The surface covered by the binder lies on a DUF3291 domain-containing protein from Stappiaceae and combines parts of helices, strands and loops. The binder is a 125-residue nanobody, numbered sequentially along the chain rather than by an antibody scheme. All structures and all effects of sequence changes are computed, not measured.

Target sequence: MARYHVSVTGLRLKSWFHVVLFWRHAMPSYNQAREAEGNVLTDVLKREGVHHTLTVWESETAMKRFLYRGAHRKAIKTFPRIATGTTWSYGSDEIPSWPEALAQLEKHGRTYTAPG

Starting nanobody: QVQLVESGGGVVQTGDSLMLSCTVSGHSFSSSVAGWFRQTPRKQREFVAAINHNGRATIYGNSVKGRFTVSRDNAKNMVYLRMNSLKPEDTAVYFCAVTTLGFYSALYPDGYNYWGQGTQVTVSS

Modelled complex:
Amino acid sequence: MARYHVSVTGLRLKSWFHVVLFWRHAMPSYNQAREAEGNVLTDVLKREGVHHTLTVWESETAMKRFLYRGAHRKAIKTFPRIATGTTWSYGSDEIPSWPEALAQLEKHGRTYTAPG
Amino acid sequence: QVQLVESGGGVVQTGDSLMLSCTVSGHSFSSSVAGWFRQTPRKQREFVAAINHNGRATIYGNSVKGRFTVSRDNAKNMVYLRMNSLKPEDTAVYFCAVTTLGFYSALYPDGYNYWGQGTQVTVSS
């Protein structure tokens, strides 16, 4: 069992018009993740027009409890309408740097679709 | 209004240990990332260490990794830097800083909103 469970996501807005709606959901989701039980790290990075999120968790179970609750539950219904992108999660014995997490996303990322 | 006050600096010998403290007053310390930097007269500020708001993620500059430990006490609004195995090269003014930006912004001075005045650490050979 890896020490941490890592999730990395990159979203590109379909149009600049969506920026207000994006942040209306993204900010509460960010705060929810930072405060969630079992969260080790929550960080964001915008690079080349892509909004990246990195979350690191003590366990996969902790991450899954976060995914379908509160503000994030609402965000996962909204984001596919206004953005495209990729996501990936994986086990790691160390907290990744942004280059390491982005390399994982580039190599293994799957098309972002809202979980049920 | 956020104010930061460092303490614990002084003159020590090579090989000694020292603990720096930083008291953070004002709003939202428990939601902020805290960091330590150091500076010598002829050089730019060097990143030393940072700790995220919940204390669960830390990062260290290469020159101090394994010797220094950053920690925080959110109930007391304090951030600490324990410095072990001190070398003359560690001589510098040490600054604490806080930011409401992301954890990896903490590697760079531009990522910090608020800074302390600094405390001098001098390590004799």

Each step makes one or more substitutions in the template, the best design so far, and is compared with it.

Step 1 changes F to I at position 103, in CDR3, where the ring packs against target L41. For binding, the substitution is predicted to be strongly detrimental, and it is discarded. The variant has no reliable placement on the target. Isoleucine is also hydrophobic, so the broad, flat shape of phenylalanine probably matters.

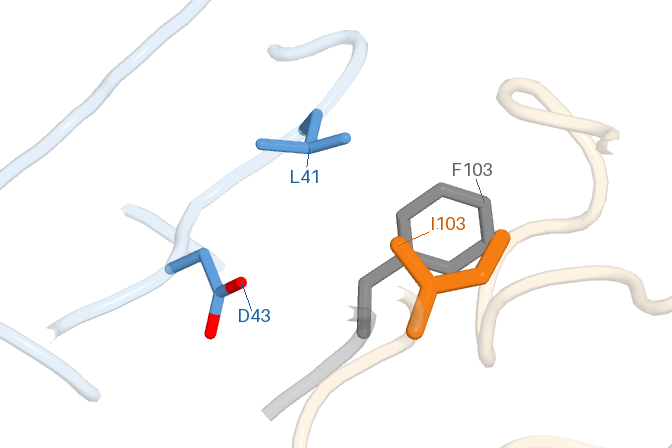
F to I at binder position 103 near target L41 and D43, with the old side chain gray, the new one orange and target residues blue. In every panel, a dashed line is a polar contact in that particular model; a bond that most other predictions lack is treated as absent in the text.

Step 2 changes N to S at position 54, a CDR2 residue that hydrogen-bonds to the backbone of target N39. With serine present, predicted binding appears diminished, and the template stands. The new residue only grazes target V40, and is probably too short to make the asparagine's bond.

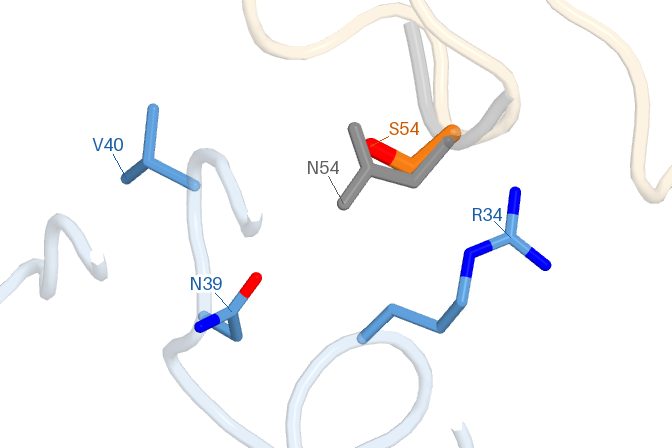
N to S at binder position 54, with target R34, N39 and V40.

Step 3 changes V to T at position 33, a CDR1 residue with no persistent target contact. The predicted result is an improvement, and the variant becomes the template. Threonine, similar in shape but more polar, makes no persistent contact either, so the contacts do not explain the gain.

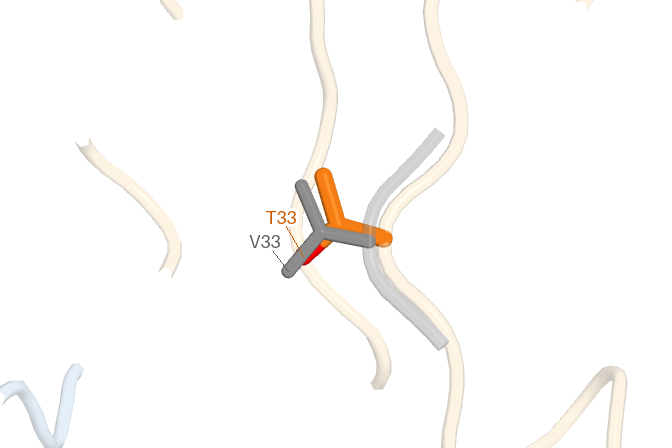
V to T at binder position 33, with no target residue close enough to draw.

Step 4 combines N to Y at position 52, N to T at position 54 and G to Y at position 102. The two asparagines hydrogen-bond to the backbones of target V40 and N39, respectively, and the glycine lightly touches target D43. Once these substitutions are introduced, the predicted interaction weakens sharply, and they are dropped. No dependable complex emerges. Lost amide bonds or crowding by two new rings could be responsible, but the effects cannot be separated.

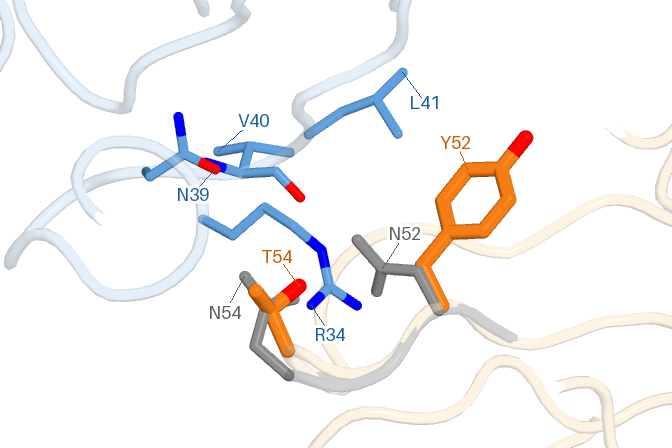
N to Y at binder position 52 and N to T at 54, laid onto the template's pose, with target R34, N39, V40 and L41.

Step 5 changes R to S at position 56, in CDR2, where arginine hydrogen-bonds to the backbone of target N39 and lies against target V40. The serine variant is predicted to underperform the template by a wide margin and is set aside. Its position on the target is uncertain. Serine likely lacks the reach for either contact.

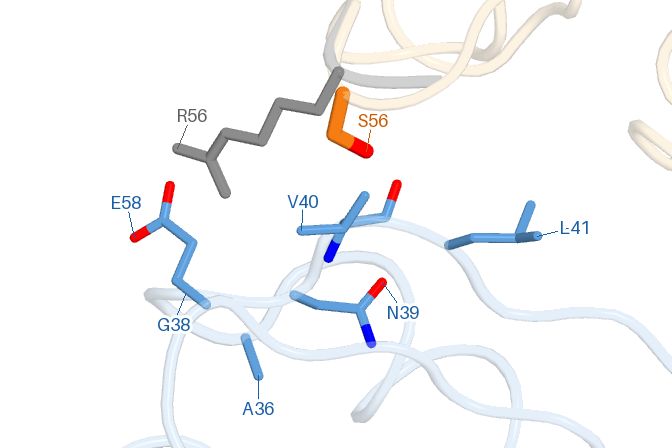
R to S at binder position 56, laid onto the template's pose, with target A36, G38, N39, V40, L41 and E58.

Step 6 combines S to T at position 31, H to Y at position 53 and R to S at position 56. Binder S31 bonds to target R34 through its own backbone, H53 packs against R34 and hydrogen-bonds to it, and R56 engages target N39 and V40. For predicted binding, the set is strongly detrimental and is not kept. No reliable placement is found. Serine at 56 does this alone, so little can be inferred about the other two substitutions.

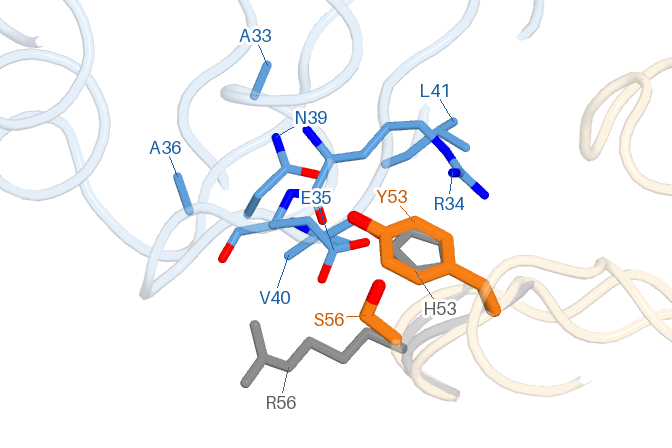
H to Y at binder position 53 and R to S at 56, laid onto the template's pose, with target residues including R34, N39 and V40.

Step 7 changes R to I at position 56, again replacing the side chain that contacts target N39 and V40. In the presence of isoleucine, modelled binding appears diminished, and arginine stays. Isoleucine still packs against V40 but loses the bond to N39, while binder Y104 gains a backbone hydrogen bond to target D43. The loss is smaller than with serine, suggesting that nonpolar bulk supplies part of what arginine offers.

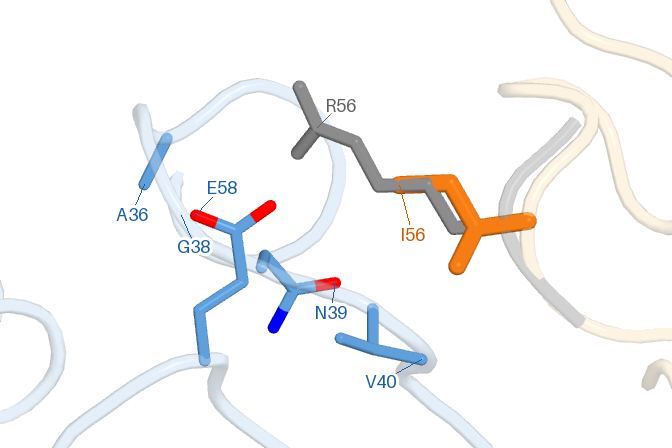
R to I at binder position 56, with target A36, G38, N39, V40 and E58.

Step 8 combines N to D at position 52, A to V at position 57 and F to I at position 103. In the template, N52 bonds to the backbone of target V40, A57 and F103 both rest on target L41, and the F103 backbone bonds to target D43. The predicted result is a large setback, leaving the template unchanged. The variant has no well-defined bound position. Isoleucine at 103, already damaging alone, may be enough to account for this.

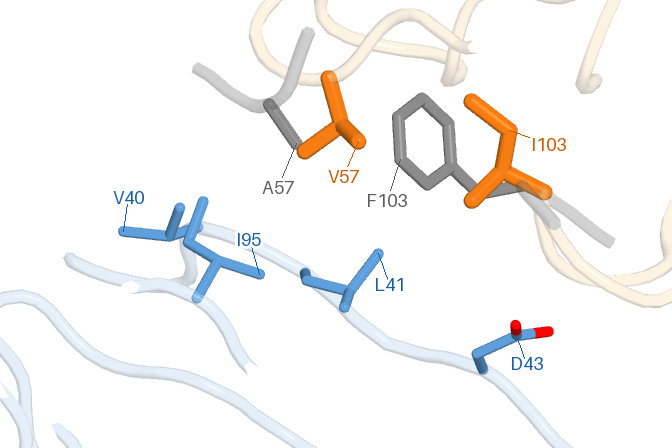
F to I at binder position 103 and A to V at 57, with target V40, L41, D43 and I95.

Step 9 changes H to Y at position 53 alone. This CDR2 histidine packs against target R34 and hydrogen-bonds to both its backbone and its side chain. Once tyrosine is introduced, the predicted interaction weakens greatly, and the variant is dropped. Tyrosine keeps the packing and the bond to the R34 backbone, but trades the other bond for one to target N39. These contacts hardly explain so large a loss, although the longer ring may fit poorly.

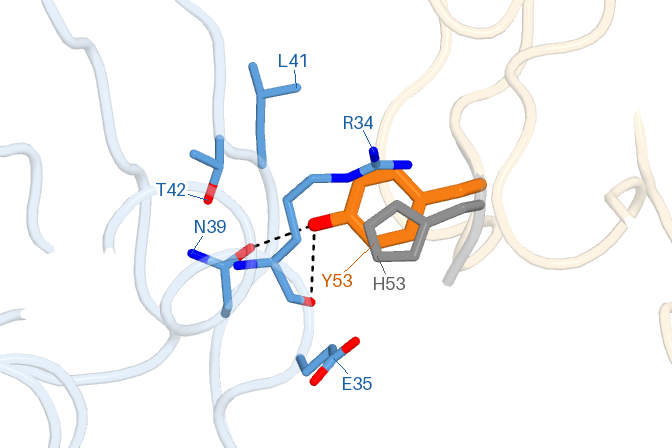
H to Y at binder position 53, with target R34, E35, N39, L41 and T42.

Step 10 combines R to G at position 56, F to M at position 103 and Y to N at position 104. Binder R56 contacts target N39 and V40, F103 contacts target L41 and D43, and Y104 packs against target L41 and W98 while bonding to the backbone of target P96. This variant is predicted to fall far short of the template and is discarded. No trustworthy complex is obtained, plausibly because three large contact side chains are replaced at once.

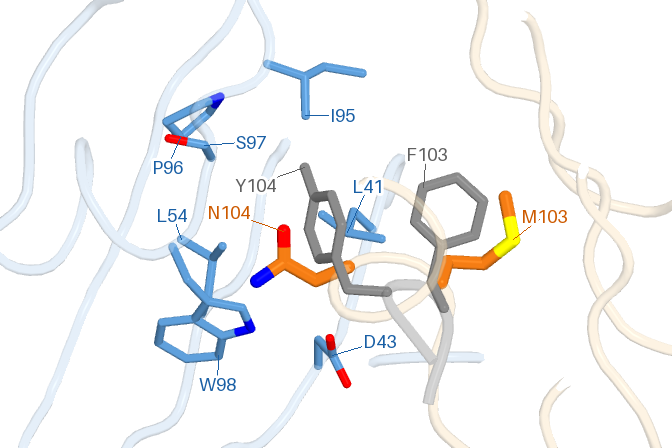
Y to N at binder position 104 and F to M at 103, with target residues including L41, D43, P96 and W98.

Step 11 changes Y to T at position 104, the CDR3 residue touching target L41, P96 and W98. For binding, threonine is predicted to be strongly detrimental, so tyrosine is retained. The variant cannot be placed reliably. Threonine has a hydroxyl too, but probably cannot extend it to P96 or replace the ring's packing surface.

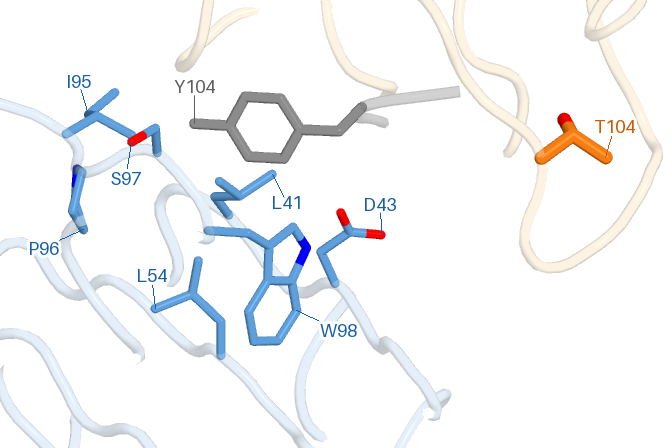
Y to T at binder position 104, laid onto the template's pose, with target residues including L41, P96, S97 and W98.

Step 12 changes L to K at position 101, a CDR3 residue without lasting target contact. With lysine present, predicted binding appears enhanced, and this variant, which also carries T33, becomes the template. Lysine forms no lasting contact either. An indirect effect on the loop is possible, but the contacts offer no explanation.

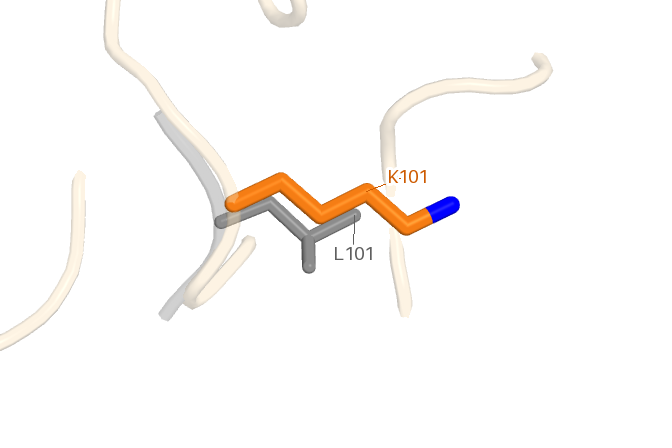
L to K at binder position 101, with no target residue close enough to draw.

Step 13 combines S to Q at position 31, N to T at position 54 and R to T at position 56. The S31 backbone bonds to target R34, N54 and R56 bond to the backbone of target N39, and R56 also lies against target V40. The predicted result is a large setback, and none is kept. The binding arrangement becomes uncertain. Removing both partners of N39 is a plausible cause, though no substitution is isolated.

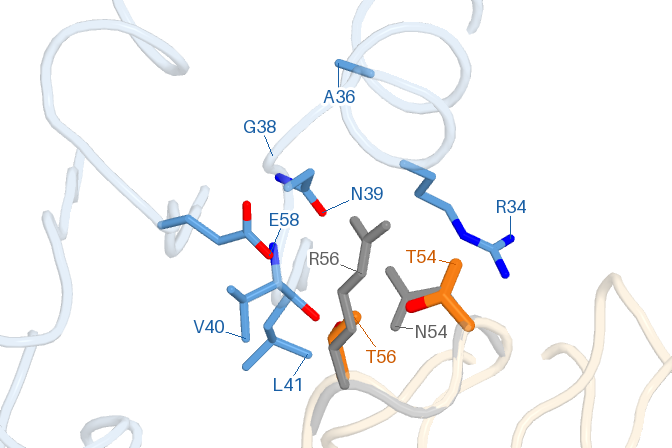
R to T at binder position 56 and N to T at 54, laid onto the template's pose, with target residues including N39, V40 and E58.

Step 14 combines H to N at position 53, S to A at position 105 and Y to I at position 112. Binder H53 packs against and hydrogen-bonds to target R34, whereas the two CDR3 residues have no regular target contact. Once all three are introduced, the predicted interaction strengthens, and the variant becomes the template. Binder N53 only brushes R34, A105 and I112 make no regular contact, and N52 gains packing against target L41. A smaller residue at 53 may let CDR2 settle better, but no single substitution can be credited. The histidine's bonds appear dispensable in this combination.

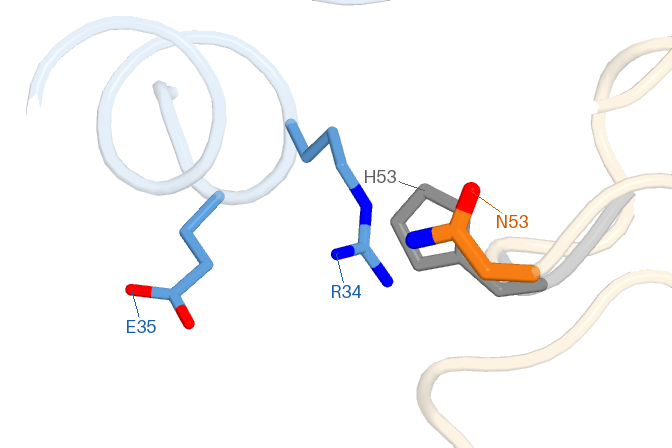
H to N at binder position 53, with target R34 and E35.

Step 15 changes L to Q at position 107, a CDR3 residue that does not consistently touch the target. The glutamine variant roughly matches the template in predicted binding and is not adopted. It adds no consistent contact, which suggests that this position tolerates either polarity.

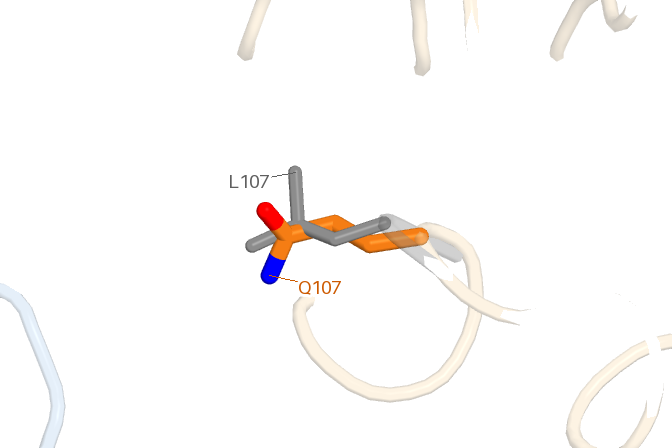
L to Q at binder position 107, with no target residue close enough to draw.

Step 16 changes G to L at position 102, in CDR3, where glycine skims target D43. For binding, the substitution is predicted to be detrimental, and glycine stays. Leucine gains packing against target V44, but its bulk or reduced backbone freedom may disturb the neighbouring binder residues F103 and Y104.

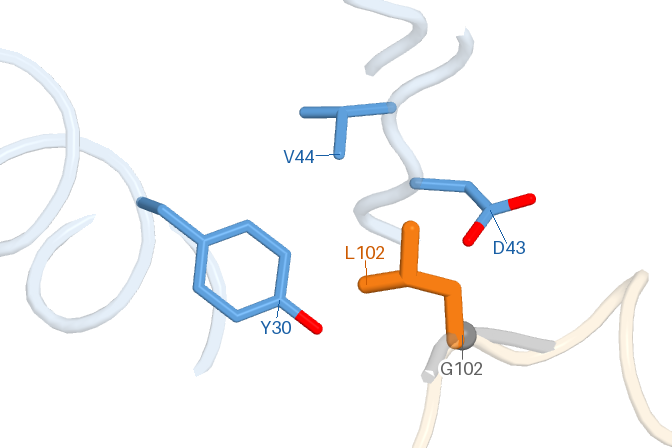
G to L at binder position 102, with target Y30, D43 and V44.

Step 17 changes N to G at position 52, in CDR2, where asparagine bonds to the backbone of target V40 and packs against target L41. In the presence of glycine, predicted binding appears diminished, and the template stands. Both contacts disappear with the side chain, which likely accounts for the loss.

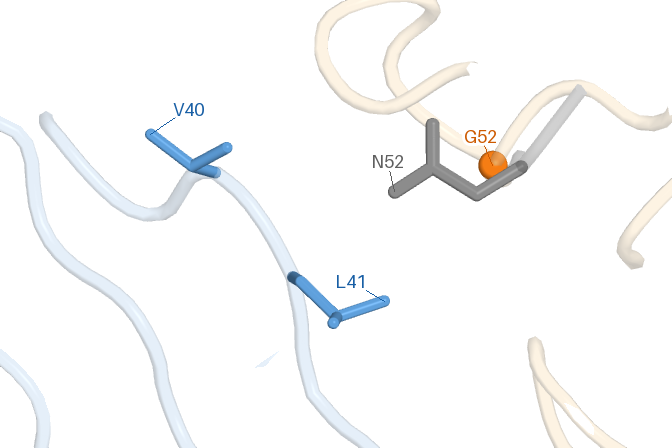
N to G at binder position 52, with target V40 and L41.

The best design overall comes from step 14 and carries five substitutions: V to T at position 33, H to N at 53, L to K at 101, S to A at 105 and Y to I at 112. It is predicted to bind far better than the starting nanobody, and its modelled interface is well defined.

Final nanobody: QVQLVESGGGVVQTGDSLMLSCTVSGHSFSSSTAGWFRQTPRKQREFVAAINNNGRATIYGNSVKGRFTVSRDNAKNMVYLRMNSLKPEDTAVYFCAVTTKGFYAALYPDGINYWGQGTQVTVSS

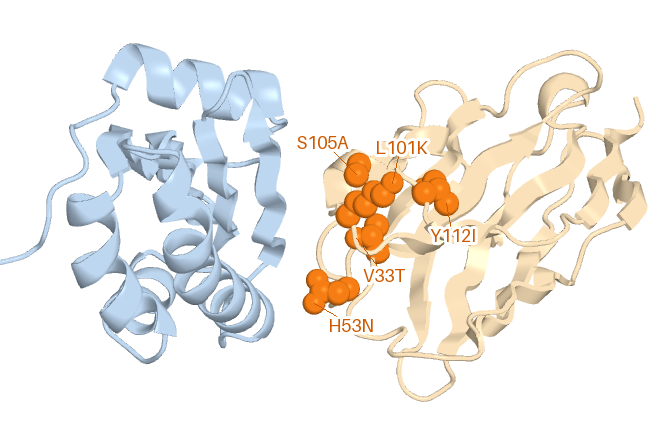
The final complex, with the target pale blue, the binder pale orange and side chains that differ from the start as orange spheres.

For this target, the predictions favor a binder that hydrogen-bonds to the backbone of N39 and V40 and surrounds L41. In CDR2, they favor asparagines at 52 and 54 for those bonds, and arginine at 56, which bonds to target N39, covers target V40 and, in the final design, forms a salt bridge with target E58. Binder N52, A57 and F103 pack against L41. In CDR3, the predictions favor aromatic rings at 103 and 104, with the Y104 side chain bonding to target P96 and resting on target S97 and W98. The backbones of both aromatic residues bond to target D43, and that of binder S31 to target R34.

The predictions disfavor smaller side chains at 52, 54, 56, 103 and 104, tyrosine at 53, and leucine in place of glycine at 102. They favor keeping these core contacts and varying the positions around them, since every predicted gain involves residues with little or no target contact in the final design.